User: The target is an anti-sigma factor antagonist from a Chloroflexota bacterium: MSHSAFSDPHRIQYFEVIGRVDGTNTVSLFETLDKAIANGFTQLILDLNGVVYINSAGLRELVMIFKRVQQKGGMLHIANPSDYVKTVLELVGLDTLFEIHTNFSLDLLNLSRDNGSILHPQICYLS

The starting antibody Fv is: VH: EVQLLESGGDLIQPGGSLRLSCAASGVIIEFHEMSWVRQAPGKGLEWVSIISNIGDTDYADSVKGRFTISRDNSKNTLYLQMHSLRAEDTAVYYCARVSLFSGMGVWGKGTTVTVSS VL: DIVMTQSPSFLSASVGDRVTITCRASQGISKYLAWYQQKPGKAPKLLIQAARVLASGVPSRFSGSGSGTEFTLTISSLQPEDFATYYCQQYYSLPYTFGQGTKVEIK

This is the structural model for those sequences.
Amino acid sequence: MSHSAFSDPHRIQYFEVIGRVDGTNTVSLFETLDKAIANGFTQLILDLNGVVYINSAGLRELVMIFKRVQQKGGMLHIANPSDYVKTVLELVGLDTLFEIHTNFSLDLLNLSRDNGSILHPQICYLS
Amino acid sequence: EVQLLESGGDLIQPGGSLRLSCAASGVIIEFHEMSWVRQAPGKGLEWVSIISNIGDTDYADSVKGRFTISRDNSKNTLYLQMHSLRAEDTAVYYCARVSLFSGMGVWGKGTTVTVSS
Amino acid sequence: DIVMTQSPSFLSASVGDRVTITCRASQGISKYLAWYQQKPGKAPKLLIQAARVLASGVPSRFSGSGSGTEFTLTISSLQPEDFATYYCQQYYSLPYTFGQGTKVEIK
Repeated sequence: MSHSAFSDPHRIQYFEVIGRVDGTNTVSLFETLDKAIANGFTQLILDLNGVVYINSAGLRELVMIFKRVQQKGGMLHIANPSDYVKTVLELVGLDTLFEIHTNFSLDLLNLSRDNGSILHPQICYLS
Repeated sequence: EVQLLESGGDLIQPGGSLRLSCAASGVIIEFHEMSWVRQAPGKGLEWVSIISNIGDTDYADSVKGRFTISRDNSKNTLYLQMHSLRAEDTAVYYCARVSLFSGMGVWGKGTTVTVSS
Repeated sequence: DIVMTQSPSFLSASVGDRVTITCRASQGISKYLAWYQQKPGKAPKLLIQAARVLASGVPSRFSGSGSGTEFTLTISSLQPEDFATYYCQQYYSLPYTFGQGTKVEIK
């Protein structure tokens, strides 16, 4: 029963999001990440390097995901937001809720070969 | 920007009690793991305690049963309640935000506790 | 408890020198190691996270390497502002533990 930030990579799931986070997609961001939470992934990394637009509906989805993962003792990590997305998050104060990482790479997740780490990248396309 | 500011350090006699505070801004501490770390004069760093975002706590063996970590989310403030203080508890006490990927990325300025007759 | 052992405990070097500090863990800690710099009278400052990833705003003359039980902090060209004490810390498992520190003095 040891506590370690990176000792169980099966609790960490990475998602790359490309396009718009605006609430209009047939596969919602909330539903995709909520499925991961139901499967026991409580540390969610949402890589926004490919996100060009986010609006109030998209922000509400991020808040809903955050609340769900927080209830499980986890965290929503926002990786590599564009300057635009980062500014939007800061203006609405969501940067005080999330962990934001401006220099995140998958190599960080793969450094733990001693644990037999398994990286499970999933790509979420939002149009 | 995240800022942490400790207060409550004092000179106190052995066996006394003291409560340290860590006021936070730029982060809502309710949703983050927070830790206390201490440094005795001229010595290295020693982890003291941690509280998770869901309220689970853990302590170094040297303080277990004597110290209690807690937070008041309405004041965005972390606390360390210390009882049965000993000379070896003399240190500068820092609060820090713990990150799963960064370790302790944000530290307060520290508050000094001196336990002396 | 995972014991972190730094070497050397103390070193003296000239501006421009390459400085290497090592940190050994008593058991495998994978990549879960941080390096901190502490100047007299100040709080520690994060330099390196995850064994080798520079923290924001840290000069590129600092680098970290290692995995498992052996780790290294390197300062490629020592500067006057690098006079400080350096600590490694494992965050693989509780209790989190620090090395005893390495004090770097500039000649």

Expert: All structures and binding effects here are computed predictions, not measurements.

User: Numbering each chain sequentially, what does heavy Val27→Leu/heavy Asn53→Asp/light Tyr92→Trp do?

Expert: This design is predicted to bind far more weakly, with no reliable pose. Heavy Asn53 originally rests on target Gly73 and hydrogen-bonds to the Gly74 backbone, while the other two residues only graze the target. Aspartate lacks asparagine's hydrogen-bond donor, which may matter, but no substitution can be blamed alone.

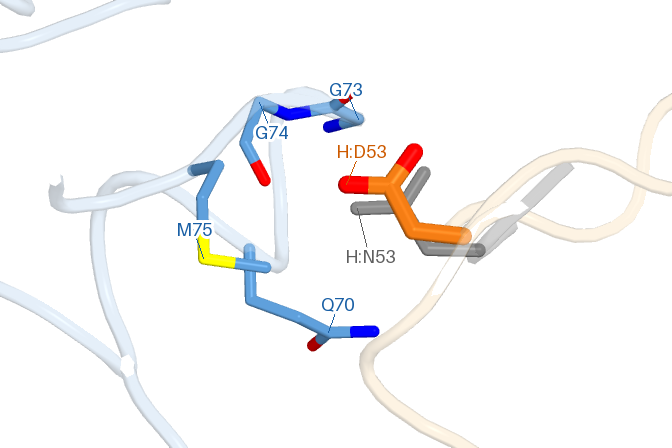
Heavy Asn53→Asp laid onto the earlier pose near target Gln70, Gly73 and Gly74, with the old side chain gray, the new one orange and target residues blue. Throughout, dashed lines are the polar contacts of just the one model drawn; the text counts only contacts that most of the models share.

User: What about heavy Phe31→Val/heavy Phe101→Met/light Lys31→Glu?

Expert: Predicted binding stays about the same, so the parent sequence stands. Valine keeps the contacts with target Phe66, Gln70 and Leu97, adding a backbone hydrogen bond to Gln70. Methionine still meets target Ile45, His77, His101 and Phe104, and glutamate still touches Leu111. Neither aromatic ring appears essential.

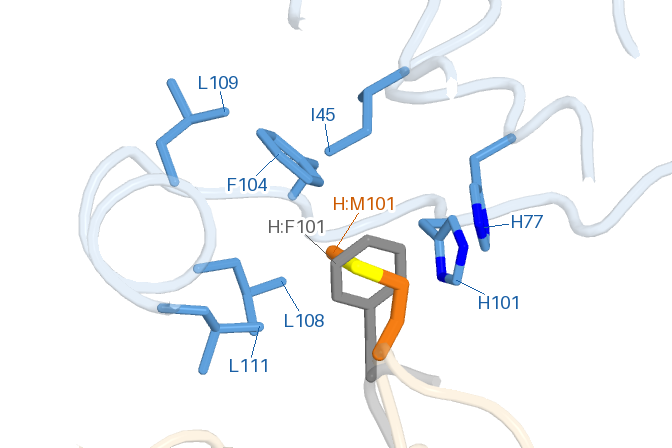
Heavy Phe101→Met near target Ile45, His77, His101 and Phe104.

User: And heavy Leu100→Tyr?

Expert: It is predicted to bind about as tightly as the parent sequence. Leucine lies against target Gln43; tyrosine also reaches Ile12 and Leu111 and hydrogen-bonds to the His10 backbone. However, the pose shifts, and heavy Phe101 trades target His101 and Phe104 for Ile12 and Leu111, so gains and losses may cancel.

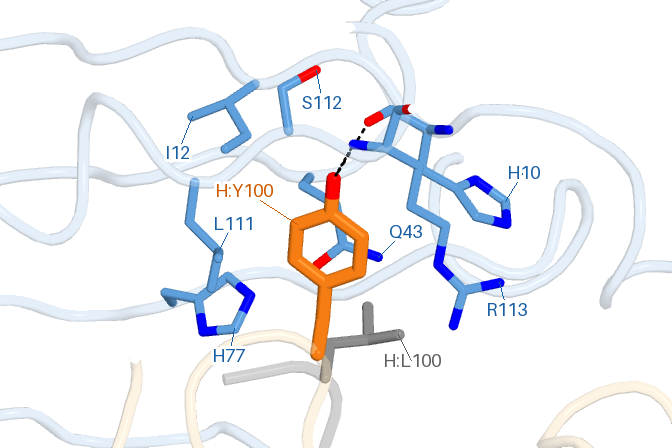
Heavy Leu100→Tyr near target His10, Ile12, Gln43 and Leu111.

User: How does heavy Phe101→Leu fare?

Expert: This one is predicted to bind more tightly and becomes the parent sequence. In heavy CDR3, leucine keeps the contacts with Ile45, His77 and His101 on the target's strands, though it loses Phe104. A compact, branched hydrophobe may fit this surface more comfortably than a rigid ring.

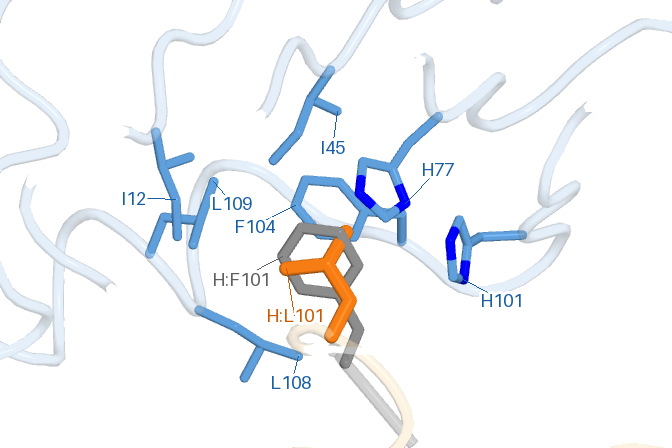
Heavy Phe101→Leu near target Ile45, His77, His101 and Phe104.

User: What happens with heavy Phe31→Leu/light Tyr32→His/light Val53→Ile?

Expert: The design is predicted to bind more weakly and is dropped. Heavy Leu31 holds target Phe66 and Gln70 but loses Leu97 and the backbone hydrogen bond to Gln70. Light residues 32 and 53 still touch target Pro9 and Leu108, respectively. The heavy-chain losses are a plausible cause, though the light substitutions could contribute.

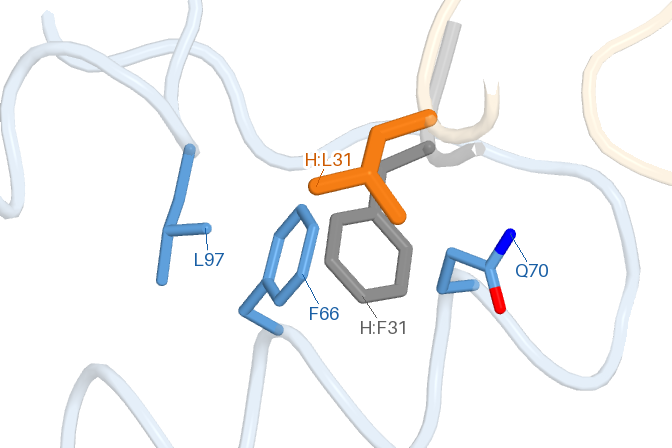
Heavy Phe31→Leu near target Phe66, Gln70 and Leu97.

User: What does heavy Gly26→Pro do?

Expert: Predicted binding is essentially unchanged. Both residues merely brush target Thr96, and although light Tyr32 picks up target Leu111, stiffening this edge of heavy CDR1 brings no evident benefit.

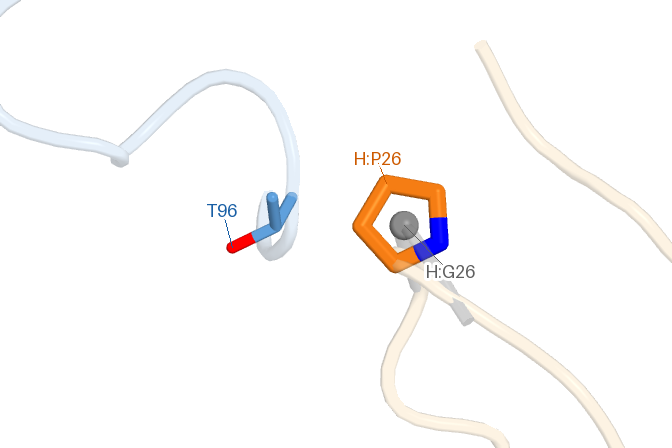
Heavy Gly26→Pro near target Thr96.

User: And heavy Gly26→Asp?

Expert: Again, no real change in binding is predicted. Aspartate skims target Thr96 as glycine does, and its charge finds no partner.

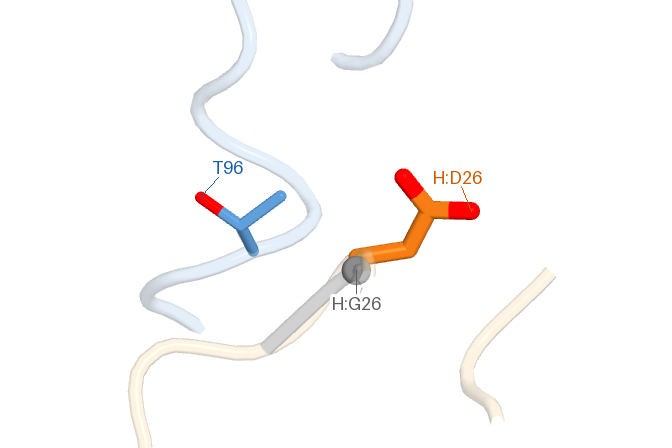
Heavy Gly26→Asp near target Thr96.

User: What about heavy Gly26→Ser/heavy Ser52→Asp/heavy Val98→Ile?

Expert: The combination is predicted to bind far more weakly, and no dependable pose emerges. Beforehand, Gly26 and Val98 only graze target Thr96 and Glu99, respectively, and Ser52 has no stable contact, so lost contacts don't explain it. Since position 26 tolerates proline and aspartate, the other two substitutions are likelier causes.

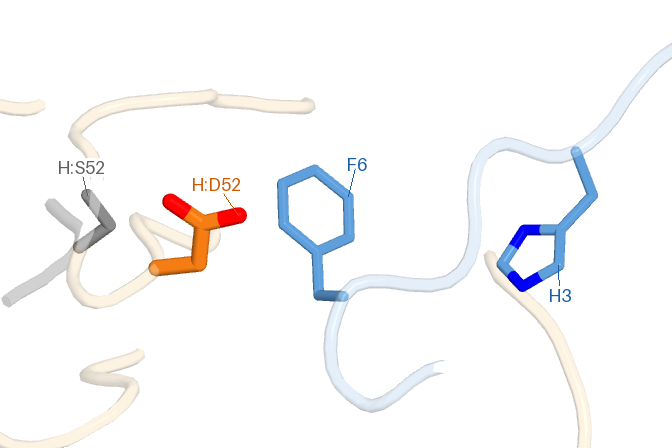
Heavy Ser52→Asp near target His3 and Phe6.

User: How does heavy Ile28→Ser compare?

Expert: It comes out level with the parent sequence in predicted binding. Isoleucine lightly touches target Thr96 and Leu97, whereas serine makes a backbone-to-backbone hydrogen bond with Thr96. That bond needs no particular side chain, and isoleucine's bulk seems dispensable.

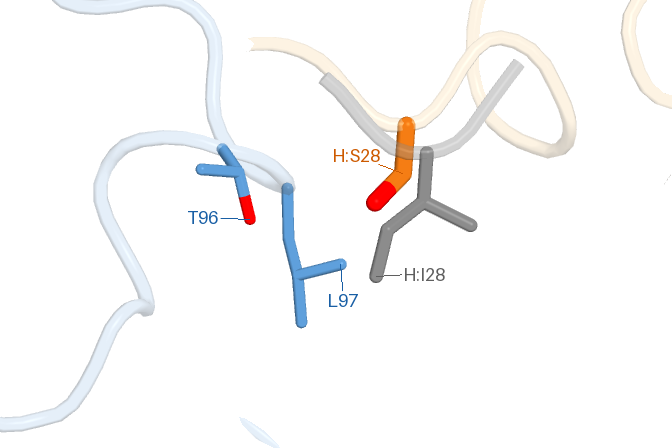
Heavy Ile28→Ser near target Thr96 and Leu97.

User: And heavy Ser99→Ala?

Expert: Alanine here is predicted to bind more weakly. The serine hydroxyl hydrogen-bonds to target Glu99, while alanine hardly reaches it. Removing the hydroxyl probably deprives that carboxylate of a useful donor.

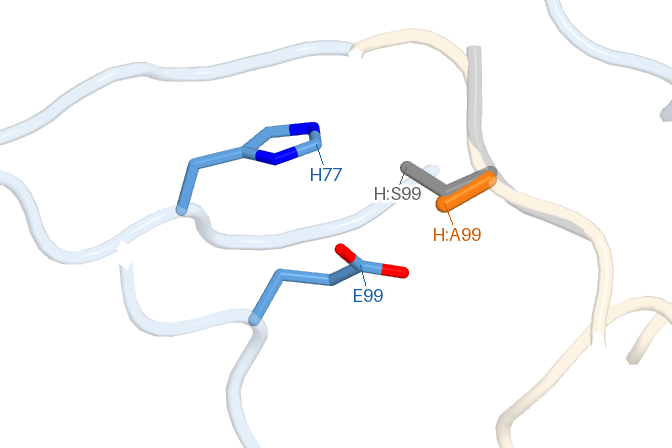
Heavy Ser99→Ala near target His77 and Glu99.

User: What does heavy Phe31→Val do alone?

Expert: Binding is predicted to hold steady. Valine retains target Phe66, Gln70 and Leu97. Hydrogen bonds to Gln70 from its backbone and from heavy Asn53 disappear, but heavy Ile28 gains a backbone bond with Thr96 and contact with Leu97, perhaps compensating. Unlike leucine, valine preserves the Leu97 contact.

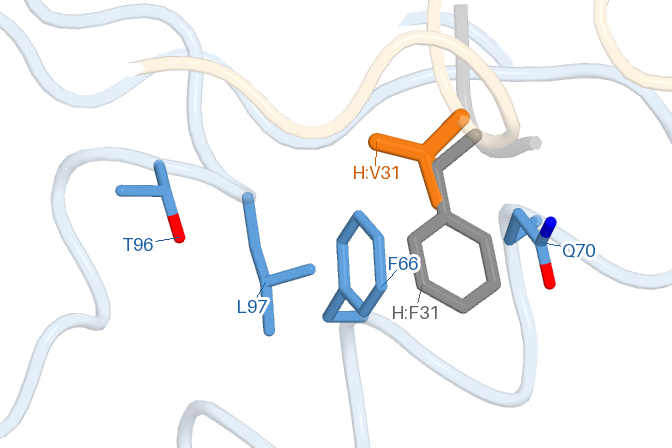
Heavy Phe31→Val near target Phe66, Gln70, Thr96 and Leu97.

User: What about heavy Ser52→Gly?

Expert: The variant is predicted to bind more weakly. Serine has no persistent target contact, and glycine just grazes target Phe6. Elsewhere, heavy Phe31 loses its backbone bond to target Gln70, although the light chain gains contacts with Leu111 and Asp107. Serine may help shape heavy CDR2, which glycine could loosen.

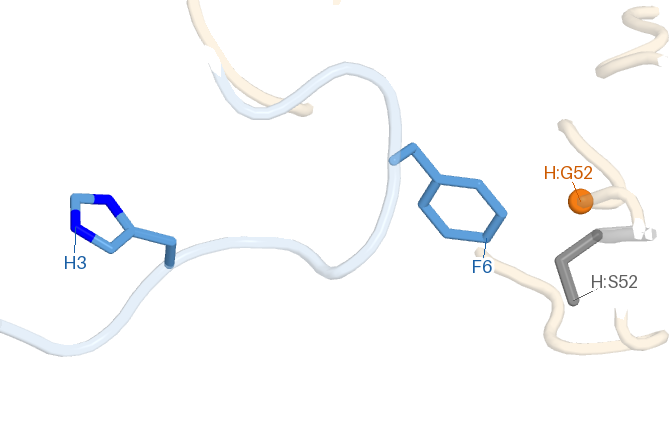
Heavy Ser52→Gly near target His3 and Phe6.

User: And light Lys31→Tyr?

Expert: Predicted binding barely moves. Lysine skims target Leu108 and Leu109, while tyrosine settles against Leu108 and Ser112. The extra packing apparently adds little by itself.

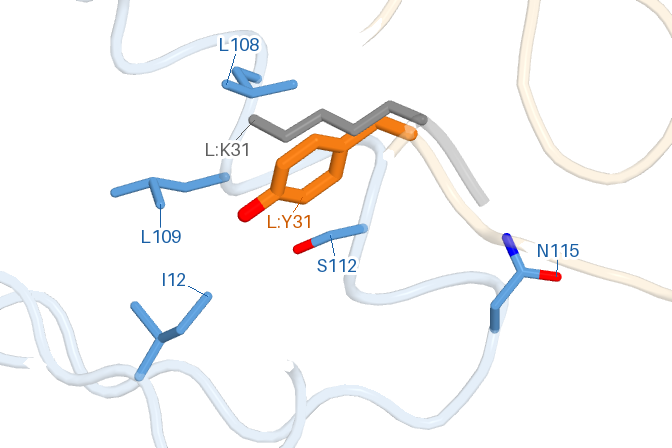
Light Lys31→Tyr near target Leu108, Leu109 and Ser112.

User: How does heavy Ser99→His fare?

Expert: This design is predicted to bind far more weakly, with no trustworthy pose to replace the one where serine bonds to target Glu99. Histidine can donate hydrogen bonds, but its ring is probably too bulky. Together with the alanine result, this suggests the site needs a small donor.

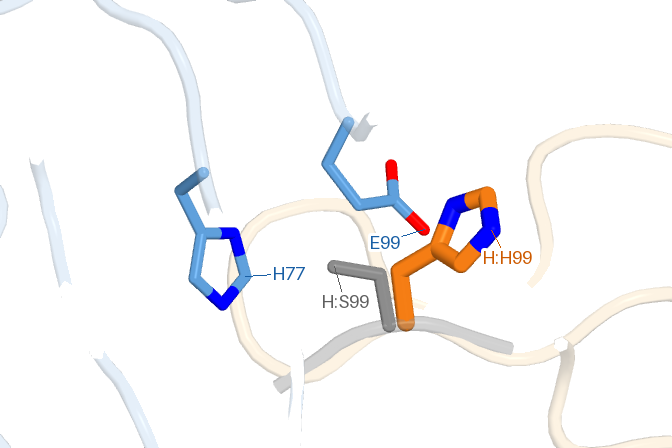
Heavy Ser99→His near target His77 and Glu99.

User: What does light Tyr96→Asn do?

Expert: It is predicted to bind more tightly and is carried forward with heavy Leu101. Neither residue at this light CDR3 position contacts the target consistently, so direct contacts don't explain the gain. A smaller side chain might let neighboring loops settle differently.

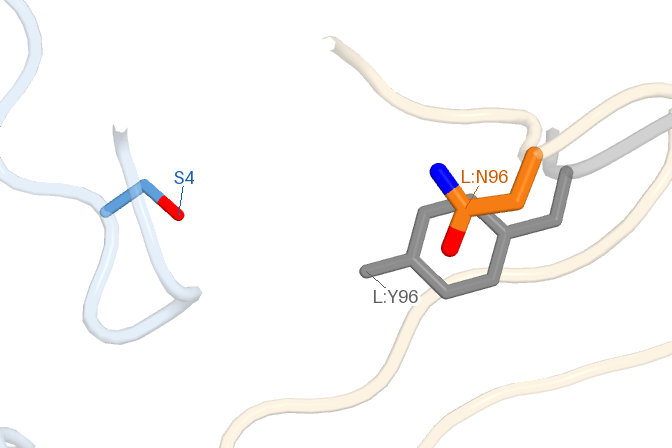
Light Tyr96→Asn near target Ser4.

User: And heavy Ile28→Thr/light Ser30→Tyr/light Lys31→Phe?

Expert: Together they are predicted to bind more tightly, giving a new parent sequence. Heavy Thr28 replaces glancing contacts with a backbone bond to target Thr96. Light Ser30 and Lys31 had hydrogen-bonded to target Asn110 and the Asp107 backbone, respectively; now Tyr30 lies against His10 and Ile118, and Phe31 against Ile118 and Leu119.

Target Glu99 also gains a salt bridge from heavy Arg97 and a hydrogen bond from heavy Ser102. Heavy His32 bonds to the target's Leu97 backbone, while heavy Asp56 loses target Phe6. Covering hydrophobic loop residues and satisfying Glu99 could both help, but no single substitution can be credited.

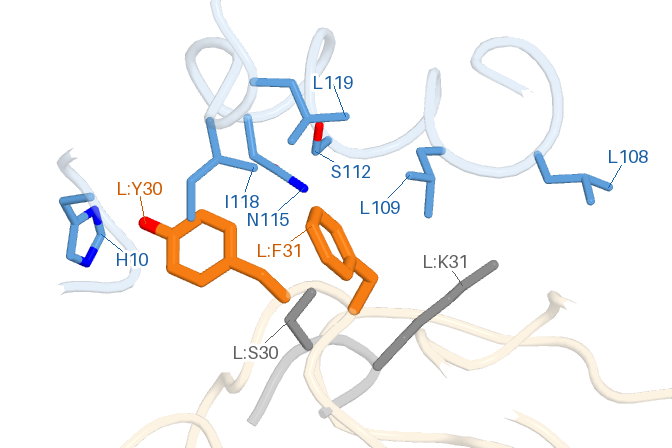
Light Lys31→Phe and Ser30→Tyr near target His10, Ile118 and Leu119.

User: Which design is best overall?

Expert: The one combining heavy Ile28→Thr/heavy Phe101→Leu/light Ser30→Tyr/light Lys31→Phe/light Tyr96→Asn is predicted to bind far more tightly than the start, with a confidently modelled interface.

Its sequence is: VH: EVQLLESGGDLIQPGGSLRLSCAASGVTIEFHEMSWVRQAPGKGLEWVSIISNIGDTDYADSVKGRFTISRDNSKNTLYLQMHSLRAEDTAVYYCARVSLLSGMGVWGKGTTVTVSS VL: DIVMTQSPSFLSASVGDRVTITCRASQGIYFYLAWYQQKPGKAPKLLIQAARVLASGVPSRFSGSGSGTEFTLTISSLQPEDFATYYCQQYYSLPNTFGQGTKVEIK

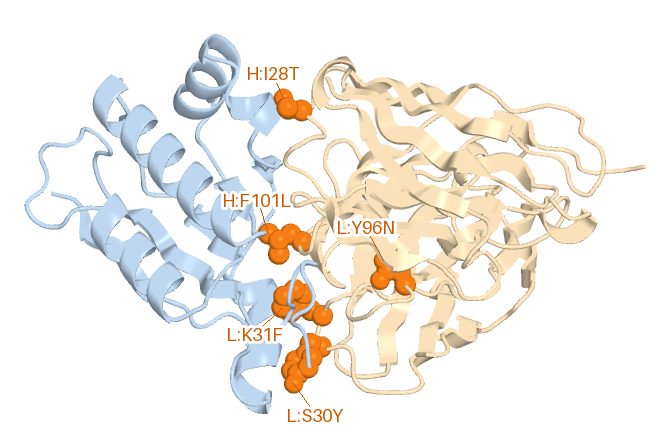
The whole final complex, target pale blue and binder pale orange, with side chains that differ from the start as orange spheres.

User: What does this target want from a binder?

Expert: On the target's strands, the predictions favor leucine at heavy 101 against Ile45, His77 and His101, and serine at heavy 99 bonding to Glu99, supported by heavy Arg97 and Ser102. Heavy 31 suits phenylalanine or valine spanning target Phe66, Gln70 and Leu97, while heavy 28 bonds to Thr96 through its backbone. Heavy Asn53 supplies hydrogen bonds to target Gln70 and Gly74.

In the light chain, the predictions favor asparagine over tyrosine at 96 and, as part of a combination, aromatics at 30 and 31 covering target His10, Ile118 and Leu119.

They argue against removing the hydroxyl or adding a ring at heavy 99, and against glycine at heavy 52. Aspartate at heavy 52 or 53 and leucine at heavy 31 deserve caution, though each appears only alongside other substitutions. Changing heavy 26 or enlarging heavy 100 to tyrosine brings no predicted gain.